Researcher: The target is a PD(D/E)XK endonuclease domain-containing protein from Bacillota, possibly just one domain of it, and the site spans several strands and neighbouring loops.

Target sequence: MDNNTISTGNCGEYFVAAELERRGYTVAIPMSNVEDFDILAINRKTHKQIAVQIKTNKTEKKFWMLKKRNEELVGENVYYVFVILNGLNNPEYHIVPSTIVSNSIKEQYIKWLEAPGKNGQQHNDSTIRKFYDIDDLYLDNWEALEK

Starting minibinder: MLEKIIKKTFKKLGLKKKDFKVVEKTENSVLFKHKKTGAILVIMKLADFYLVVLEKDGEVTIRVFHNKDGKLKFELIARIKIGELKNQ

Structure prediction before any mutation:
Amino acid sequence: MDNNTISTGNCGEYFVAAELERRGYTVAIPMSNVEDFDILAINRKTHKQIAVQIKTNKTEKKFWMLKKRNEELVGENVYYVFVILNGLNNPEYHIVPSTIVSNSIKEQYIKWLEAPGKNGQQHNDSTIRKFYDIDDLYLDNWEALEK
Amino acid sequence: MLEKIIKKTFKKLGLKKKDFKVVEKTENSVLFKHKKTGAILVIMKLADFYLVVLEKDGEVTIRVFHNKDGKLKFELIARIKIGELKNQ
């Protein structure tokens, strides 16, 4: 059995780094984890700094798993890039400001918590969060990085 | 808090604030440019820490000020050679 989850995450990270480099960012992938960001990037023209967290799926599902802590990972220049790998074809990228991610996962969690379960039972508190982009609202939204 | 971080950054990096001009400043960020060399110093609040980026002599150093157990720590996290800055 391969370690597909580790390879998937690394693959998504390399793809996002390459996209940022070709879009005019100098990219750093830190050797040590700093506040749960995968990429630090600097726009070479404007010198704007961004911190990026990357979540990668192999499947075509338009949602990604997050944690309760992601509700608080918010900053003006903090972004998520959600990736769908498409085998050997080009990946999909969904670029989302951290404030939008925070608000979305809070709203989705409350909605889930208040809804009845499959058999009408009340859901228990959970640390799991989900971000959805079913309608591709953030697909290729690279301009968000520049505001 | 940003002004405190700015002061500590110049001190910790051994840079003189008088040698830099402010190019842009917001509530949570500031961009300095060295008057003679063109070196760029950016300080920006990201989530619950401050990112300090120095672009100088074809190199980018990335440091953080972060609050750990009530104490402000300043740590180098990356050093990158910039091959394309010379060609801009």

How do they meet?

Modeller: All structures and outcomes here are model predictions, so experiments might show something different. The binder's strands lie against target strand residues including Leu40, Ile42, His47 and Gln49, and reach the target's loops at Val34, Phe37 and Asn77. Each variant alters the best design so far and is compared with it.

Researcher: What does p.Asp48His do, in a binder loop?

Modeller: It brings a predicted gain and is kept. Neither side chain touches the target consistently. Binder Glu55 now rests against target His47, but the contacts offer no direct explanation.

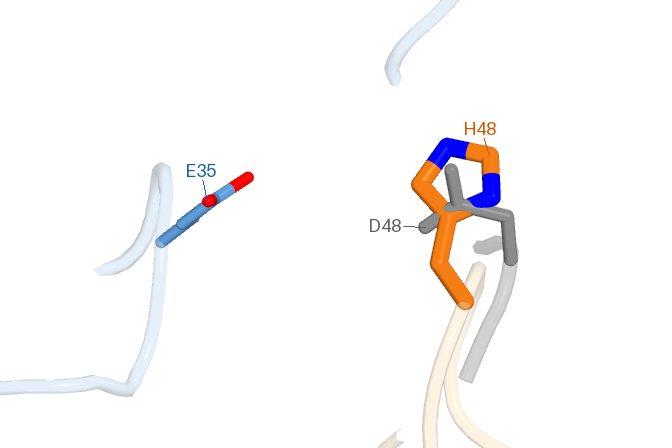
The p.Asp48His swap with target Glu35, showing the old side chain in gray, the new in orange and the target in blue. These views use one predicted model apiece and draw its polar contacts as dashes; some don't hold up in repeat predictions, and the text doesn't count them.

Researcher: And p.Val53Thr/p.Val60Ile, on strands 4 and 5?

Modeller: The ranking hardly moves, so neither is kept. Binder Thr53 still meets target Ile42 and hydrogen-bonds to target Gln49, while binder Val42 loses its backbone hydrogen bond there, perhaps an even trade. Either residue at binder position 60 only grazes the target.

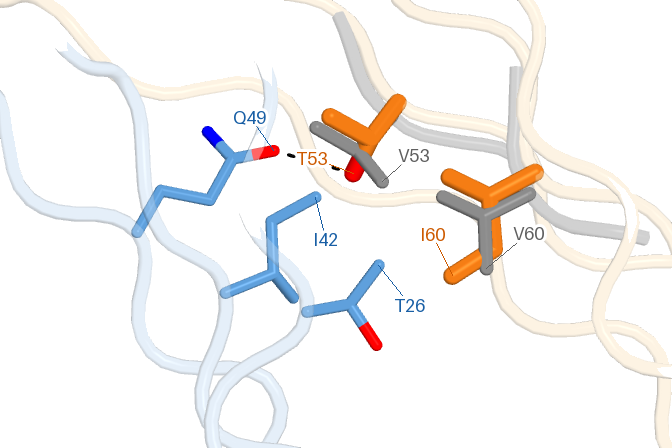
The p.Val53Thr/p.Val60Ile swaps with target Thr26, Ile42 and Gln49.

Researcher: What about p.Val53Leu?

Modeller: It ranks far worse. Binder Val53 sits against target Ile42 and Gln49, whereas the leucine variant cannot be placed reliably. Leucine is also hydrophobic, so its shape may be the problem.

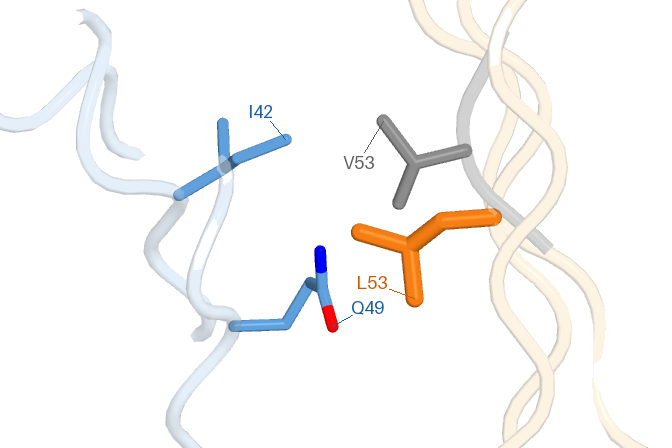
The p.Val53Leu swap with target Ile42 and Gln49.

Researcher: How does p.Ile80Phe fare, on strand 6?

Modeller: It underperforms badly in silico. Binder Ile80 leans on target Thr26, and with phenylalanine the binding arrangement becomes uncertain. The ring may not fit there.

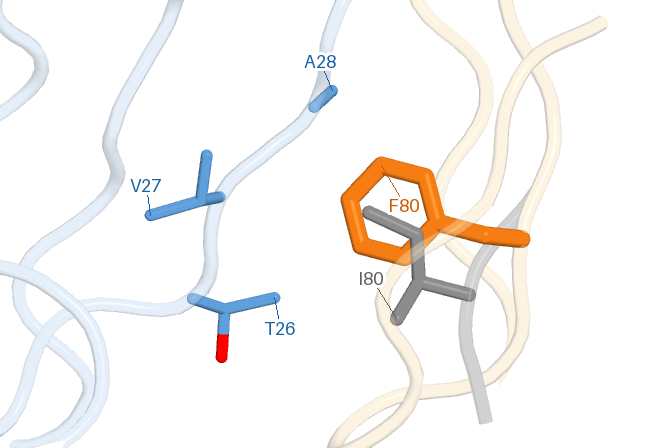
The p.Ile80Phe swap with target Thr26, Val27 and Ala28.

Researcher: And p.Leu46Glu, on strand 3?

Modeller: That gives a large predicted loss. Binder Leu46 contacts target Asn77, while glutamate yields no dependable complex, possibly because partly burying a charge is costly.

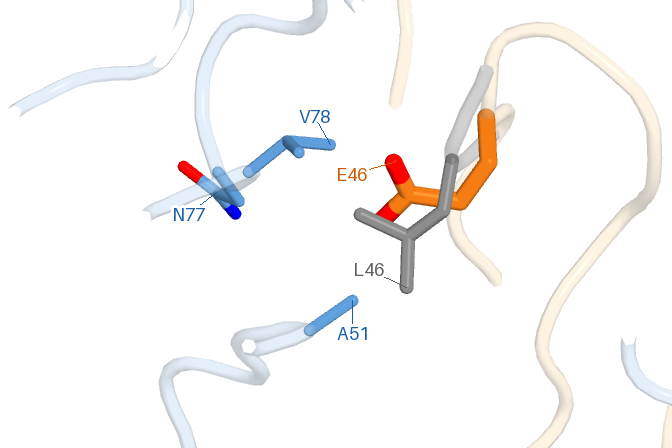
The p.Leu46Glu variant laid onto the earlier design's pose, with target Ala51, Asn77 and Val78.

Researcher: On the same strand, p.Val42Leu?

Modeller: It ranks much worse. Binder Val42 nestles against target Gln49 and makes a backbone hydrogen bond to it. Leucine leaves the docking unresolved, perhaps by obstructing that close approach.

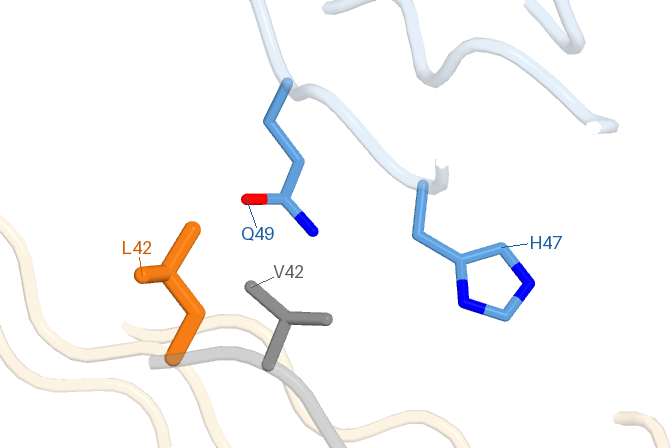
The p.Val42Leu swap with target His47 and Gln49.

Researcher: What happens with p.Leu46Tyr?

Modeller: The predicted loss is large, and no trustworthy arrangement replaces the leucine's contact with target Asn77. Taken with glutamate, this suggests the position prefers a moderately sized, nonpolar side chain.

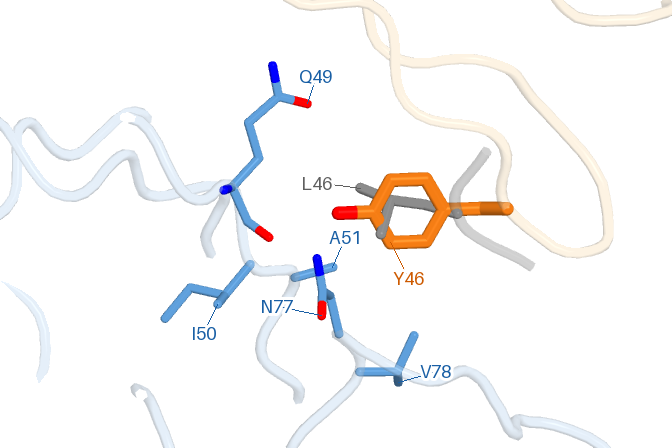
The p.Leu46Tyr variant laid onto the earlier design's pose, with target Ile50, Ala51 and Asn77.

Researcher: And p.Val53Arg?

Modeller: It underperforms in silico. Arginine keeps valine's partners and adds hydrogen bonds to target Gln49 and the backbone of target His47. However, the binder shifts, and its Val42 backbone bond and Leu51 packing with target Gln49 disappear, which may outweigh the additions.

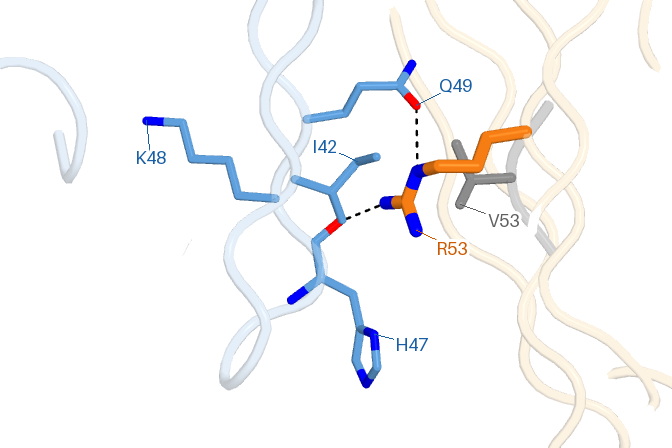
The p.Val53Arg swap with target Ile42, His47 and Gln49.

Researcher: How about p.Leu51Arg, on strand 4?

Modeller: It ranks far worse. Binder Leu51 lies against target Gln49, and the arginine variant has no reliable placement. A long, charged side chain probably suits this central position poorly.

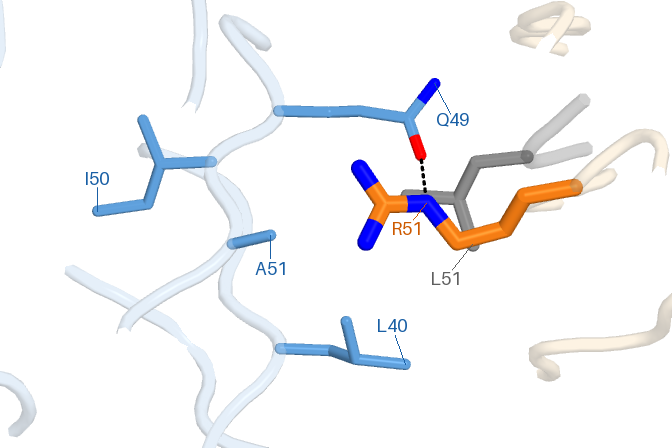
The p.Leu51Arg swap with target Leu40 and Gln49.

Researcher: What of p.Val22Ile/p.Glu75Lys, on strands 1 and 6?

Modeller: The prediction is essentially unchanged, and both are dropped. Binder position 22 has no lasting target contact either way. Binder Glu75 hydrogen-bonds to target Asn33, whereas lysine merely brushes target Ser32, so that bond seems dispensable.

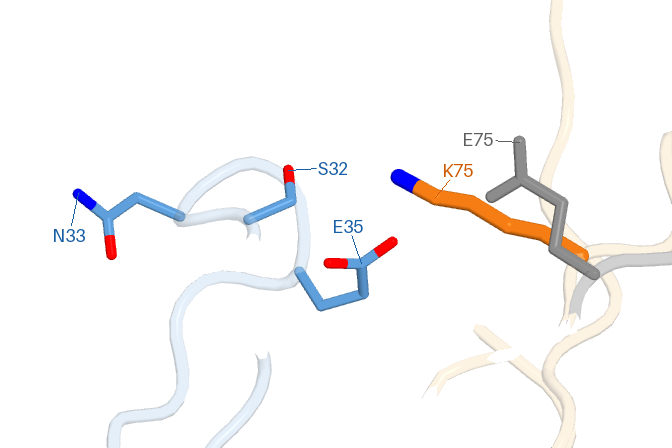
The p.Glu75Lys swap with target Ser32, Asn33 and Glu35.

Researcher: And p.Phe49Lys, on strand 4?

Modeller: It underperforms heavily in silico. Binder Phe49 covers target Val34 and Phe37, while lysine leaves the complex uncertain. That hydrophobic patch is probably a poor home for a charge.

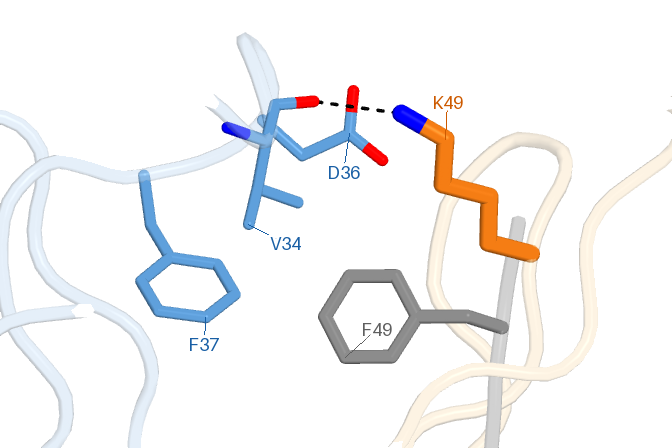
The p.Phe49Lys swap with target Val34, Asp36 and Phe37.

Researcher: What does p.Met44Ser do, on strand 3?

Modeller: It ranks better and joins His48 in the binder. Methionine touches target Gln49 and Asn77, whereas serine gives up Asn77 but stays against Gln49 and hydrogen-bonds to it. A small hydroxyl plausibly suits that polar amide. Binder Phe49 also reaches target Leu40.

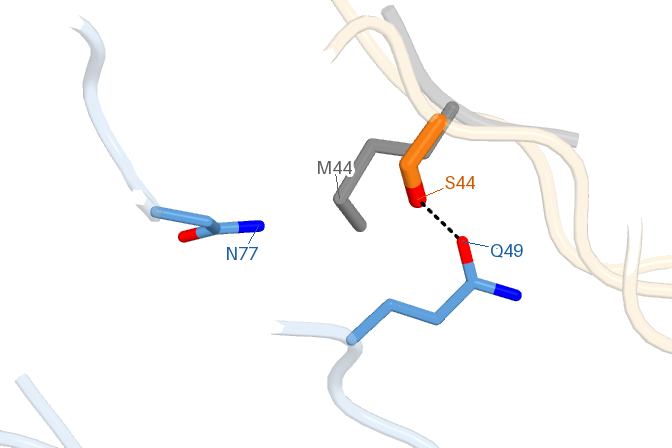
The p.Met44Ser swap with target Gln49 and Asn77.

Researcher: And p.Val42Glu?

Modeller: A large predicted loss follows. Glutamate touches and hydrogen-bonds to target Gln49, but valine's backbone bond is gone, as is binder Ser44's packing there. As with leucine, a longer side chain may disturb the close fit.

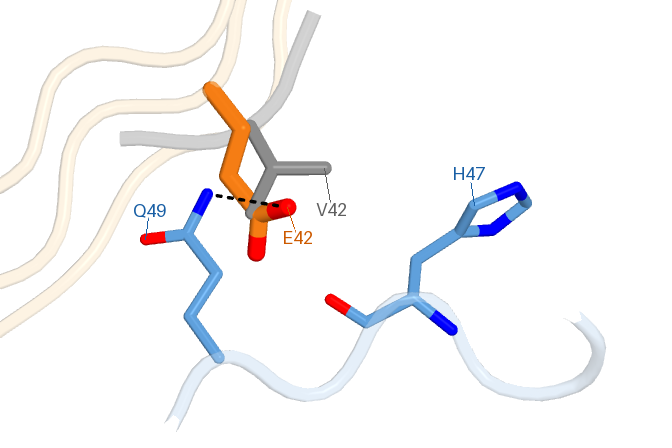
The p.Val42Glu swap with target His47 and Gln49.

Researcher: What about p.Thr9Ser, in the binder's helix?

Modeller: It ranks about level and is not kept. Neither residue makes sustained contact with the target.

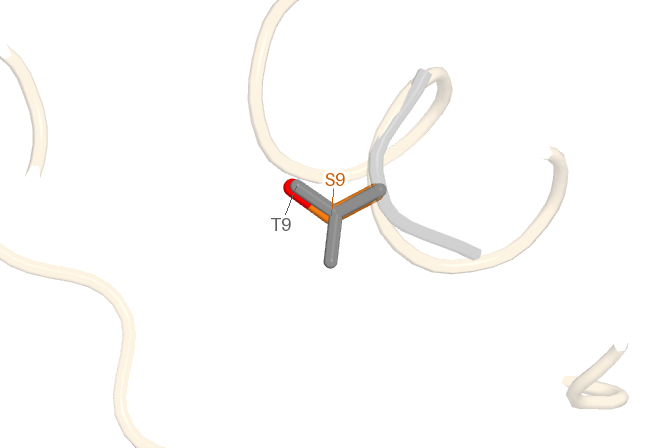
The p.Thr9Ser swap, with no target residue close enough to draw.

Researcher: How does p.Ile62Phe fare, on strand 5?

Modeller: It far outperforms the best design so far in silico and is carried forward. Isoleucine meets only target Ile42, while the ring also spreads over target Thr26, Ala28, Leu40 and Ala41, apparently covering a largely nonpolar surface. Binder Ser44 gains a backbone hydrogen bond to target Gln49, and binder Val42 and Leu51 reach target Ile42 and Leu40, respectively.

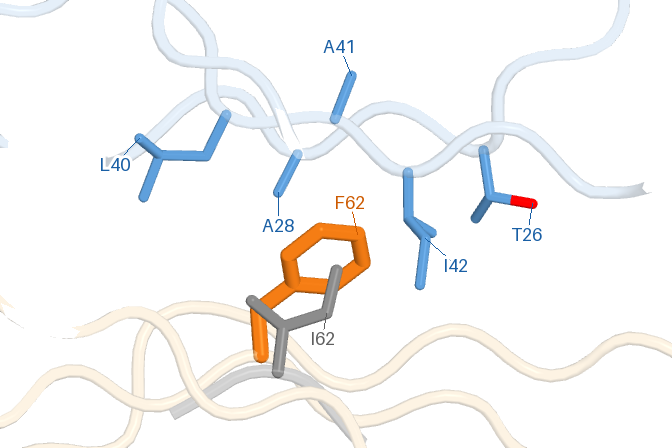
The p.Ile62Phe swap with target Thr26, Ala28, Leu40, Ala41 and Ile42.

Researcher: And p.Leu51Tyr?

Modeller: It ranks far worse. Tyrosine retains leucine's contacts with target Leu40 and Gln49 and adds hydrogen bonds, including one to the backbone of target Ala41. Yet binder Ser44 and Phe49 lose packing against target Gln49 and Leu40, respectively, so the ring may crowd its neighbours.

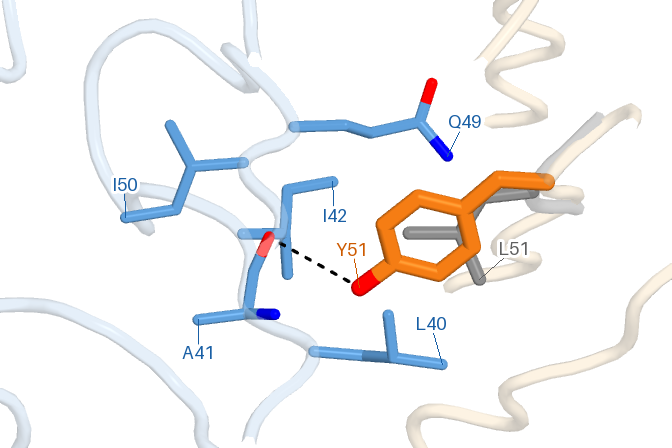
The p.Leu51Tyr swap with target Leu40, Ala41 and Gln49.

Researcher: What comes of p.Phe49Ile/p.Val53Thr?

Modeller: The pair gives a predicted gain, and both stay. Binder Ile49 keeps target Phe37 and trades target Glu35 and Leu40 for Val34. Binder Thr53 holds target Ile42 and adds a hydrogen bond to Gln49. Binder Asn28 and His48 also gain hydrogen bonds to target Glu76 and Asp36, respectively. Neither swap is tested alone, so the credit cannot be divided.

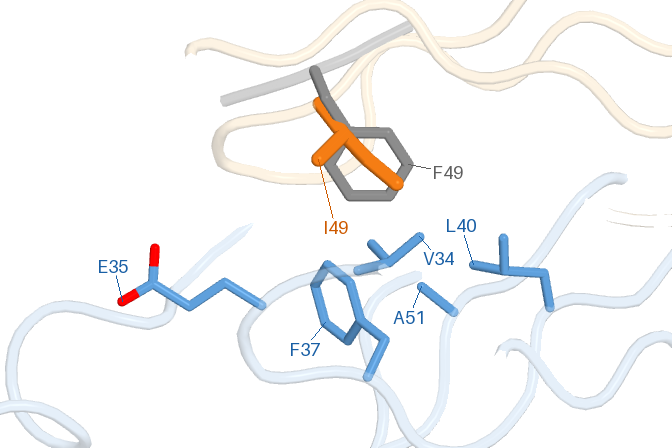
The p.Phe49Ile swap with target Val34, Glu35, Phe37 and Leu40.

Researcher: And p.Ser44Leu/p.Lys68Tyr, on strands 3 and 5?

Modeller: Together they rank much worse. Binder Leu44 touches target Gln49 and Asn77 but lacks serine's hydrogen bonds to Gln49. Binder Tyr68 loses lysine's bond to the backbone of target Asn33 and finds no stable partner. Either swap, or both, could be responsible.

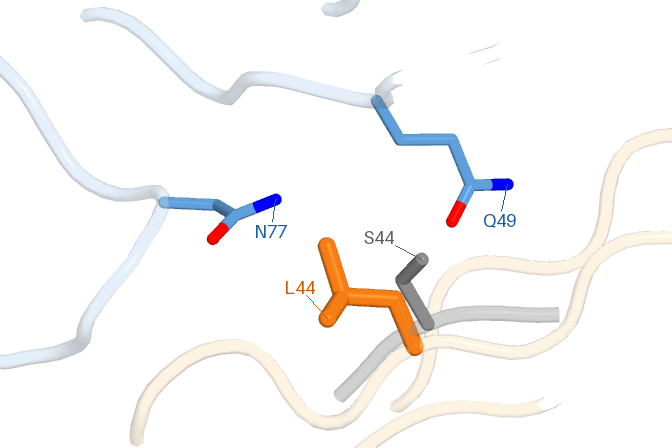
The p.Ser44Leu swap with target Gln49 and Asn77.

Researcher: Which design ranks highest overall?

Modeller: The one carrying p.Met44Ser/p.Asp48His/p.Phe49Ile/p.Val53Thr/p.Ile62Phe. It ranks far better than the start, and its interface is predicted with confidence.

Its sequence: MLEKIIKKTFKKLGLKKKDFKVVEKTENSVLFKHKKTGAILVISKLAHIYLVTLEKDGEVTFRVFHNKDGKLKFELIARIKIGELKNQ

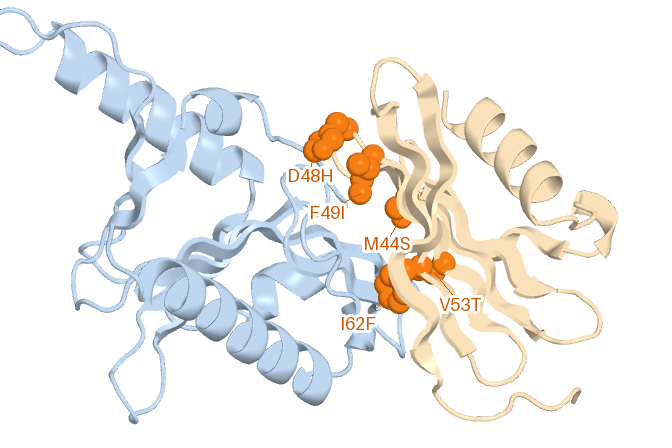
The final complex, with the target pale blue, the binder pale orange and side chains that differ from the start as orange spheres.

Researcher: What does this target want from a binder?

Modeller: The predictions favor compact side chains around target Gln49: binder Val42 with its backbone hydrogen bond, a small polar Ser44, an aliphatic Leu51, and valine or threonine at 53. They favor an aromatic ring at binder position 62, across the target surface around Ala28, Leu40 and Ile42. Nonpolar side chains also suit binder position 49 against target Val34 and Phe37, position 46 beside target Asn77, and position 80 beside target Thr26.

In the binder, they disfavor charges at 42, 46, 49, 51 and 53, leucine at 42 or 53, and the aromatic rings tried at 46, 51 and 80. Extra hydrogen bonds bring no predicted gain in the variants that disturb the existing fit around target Gln49.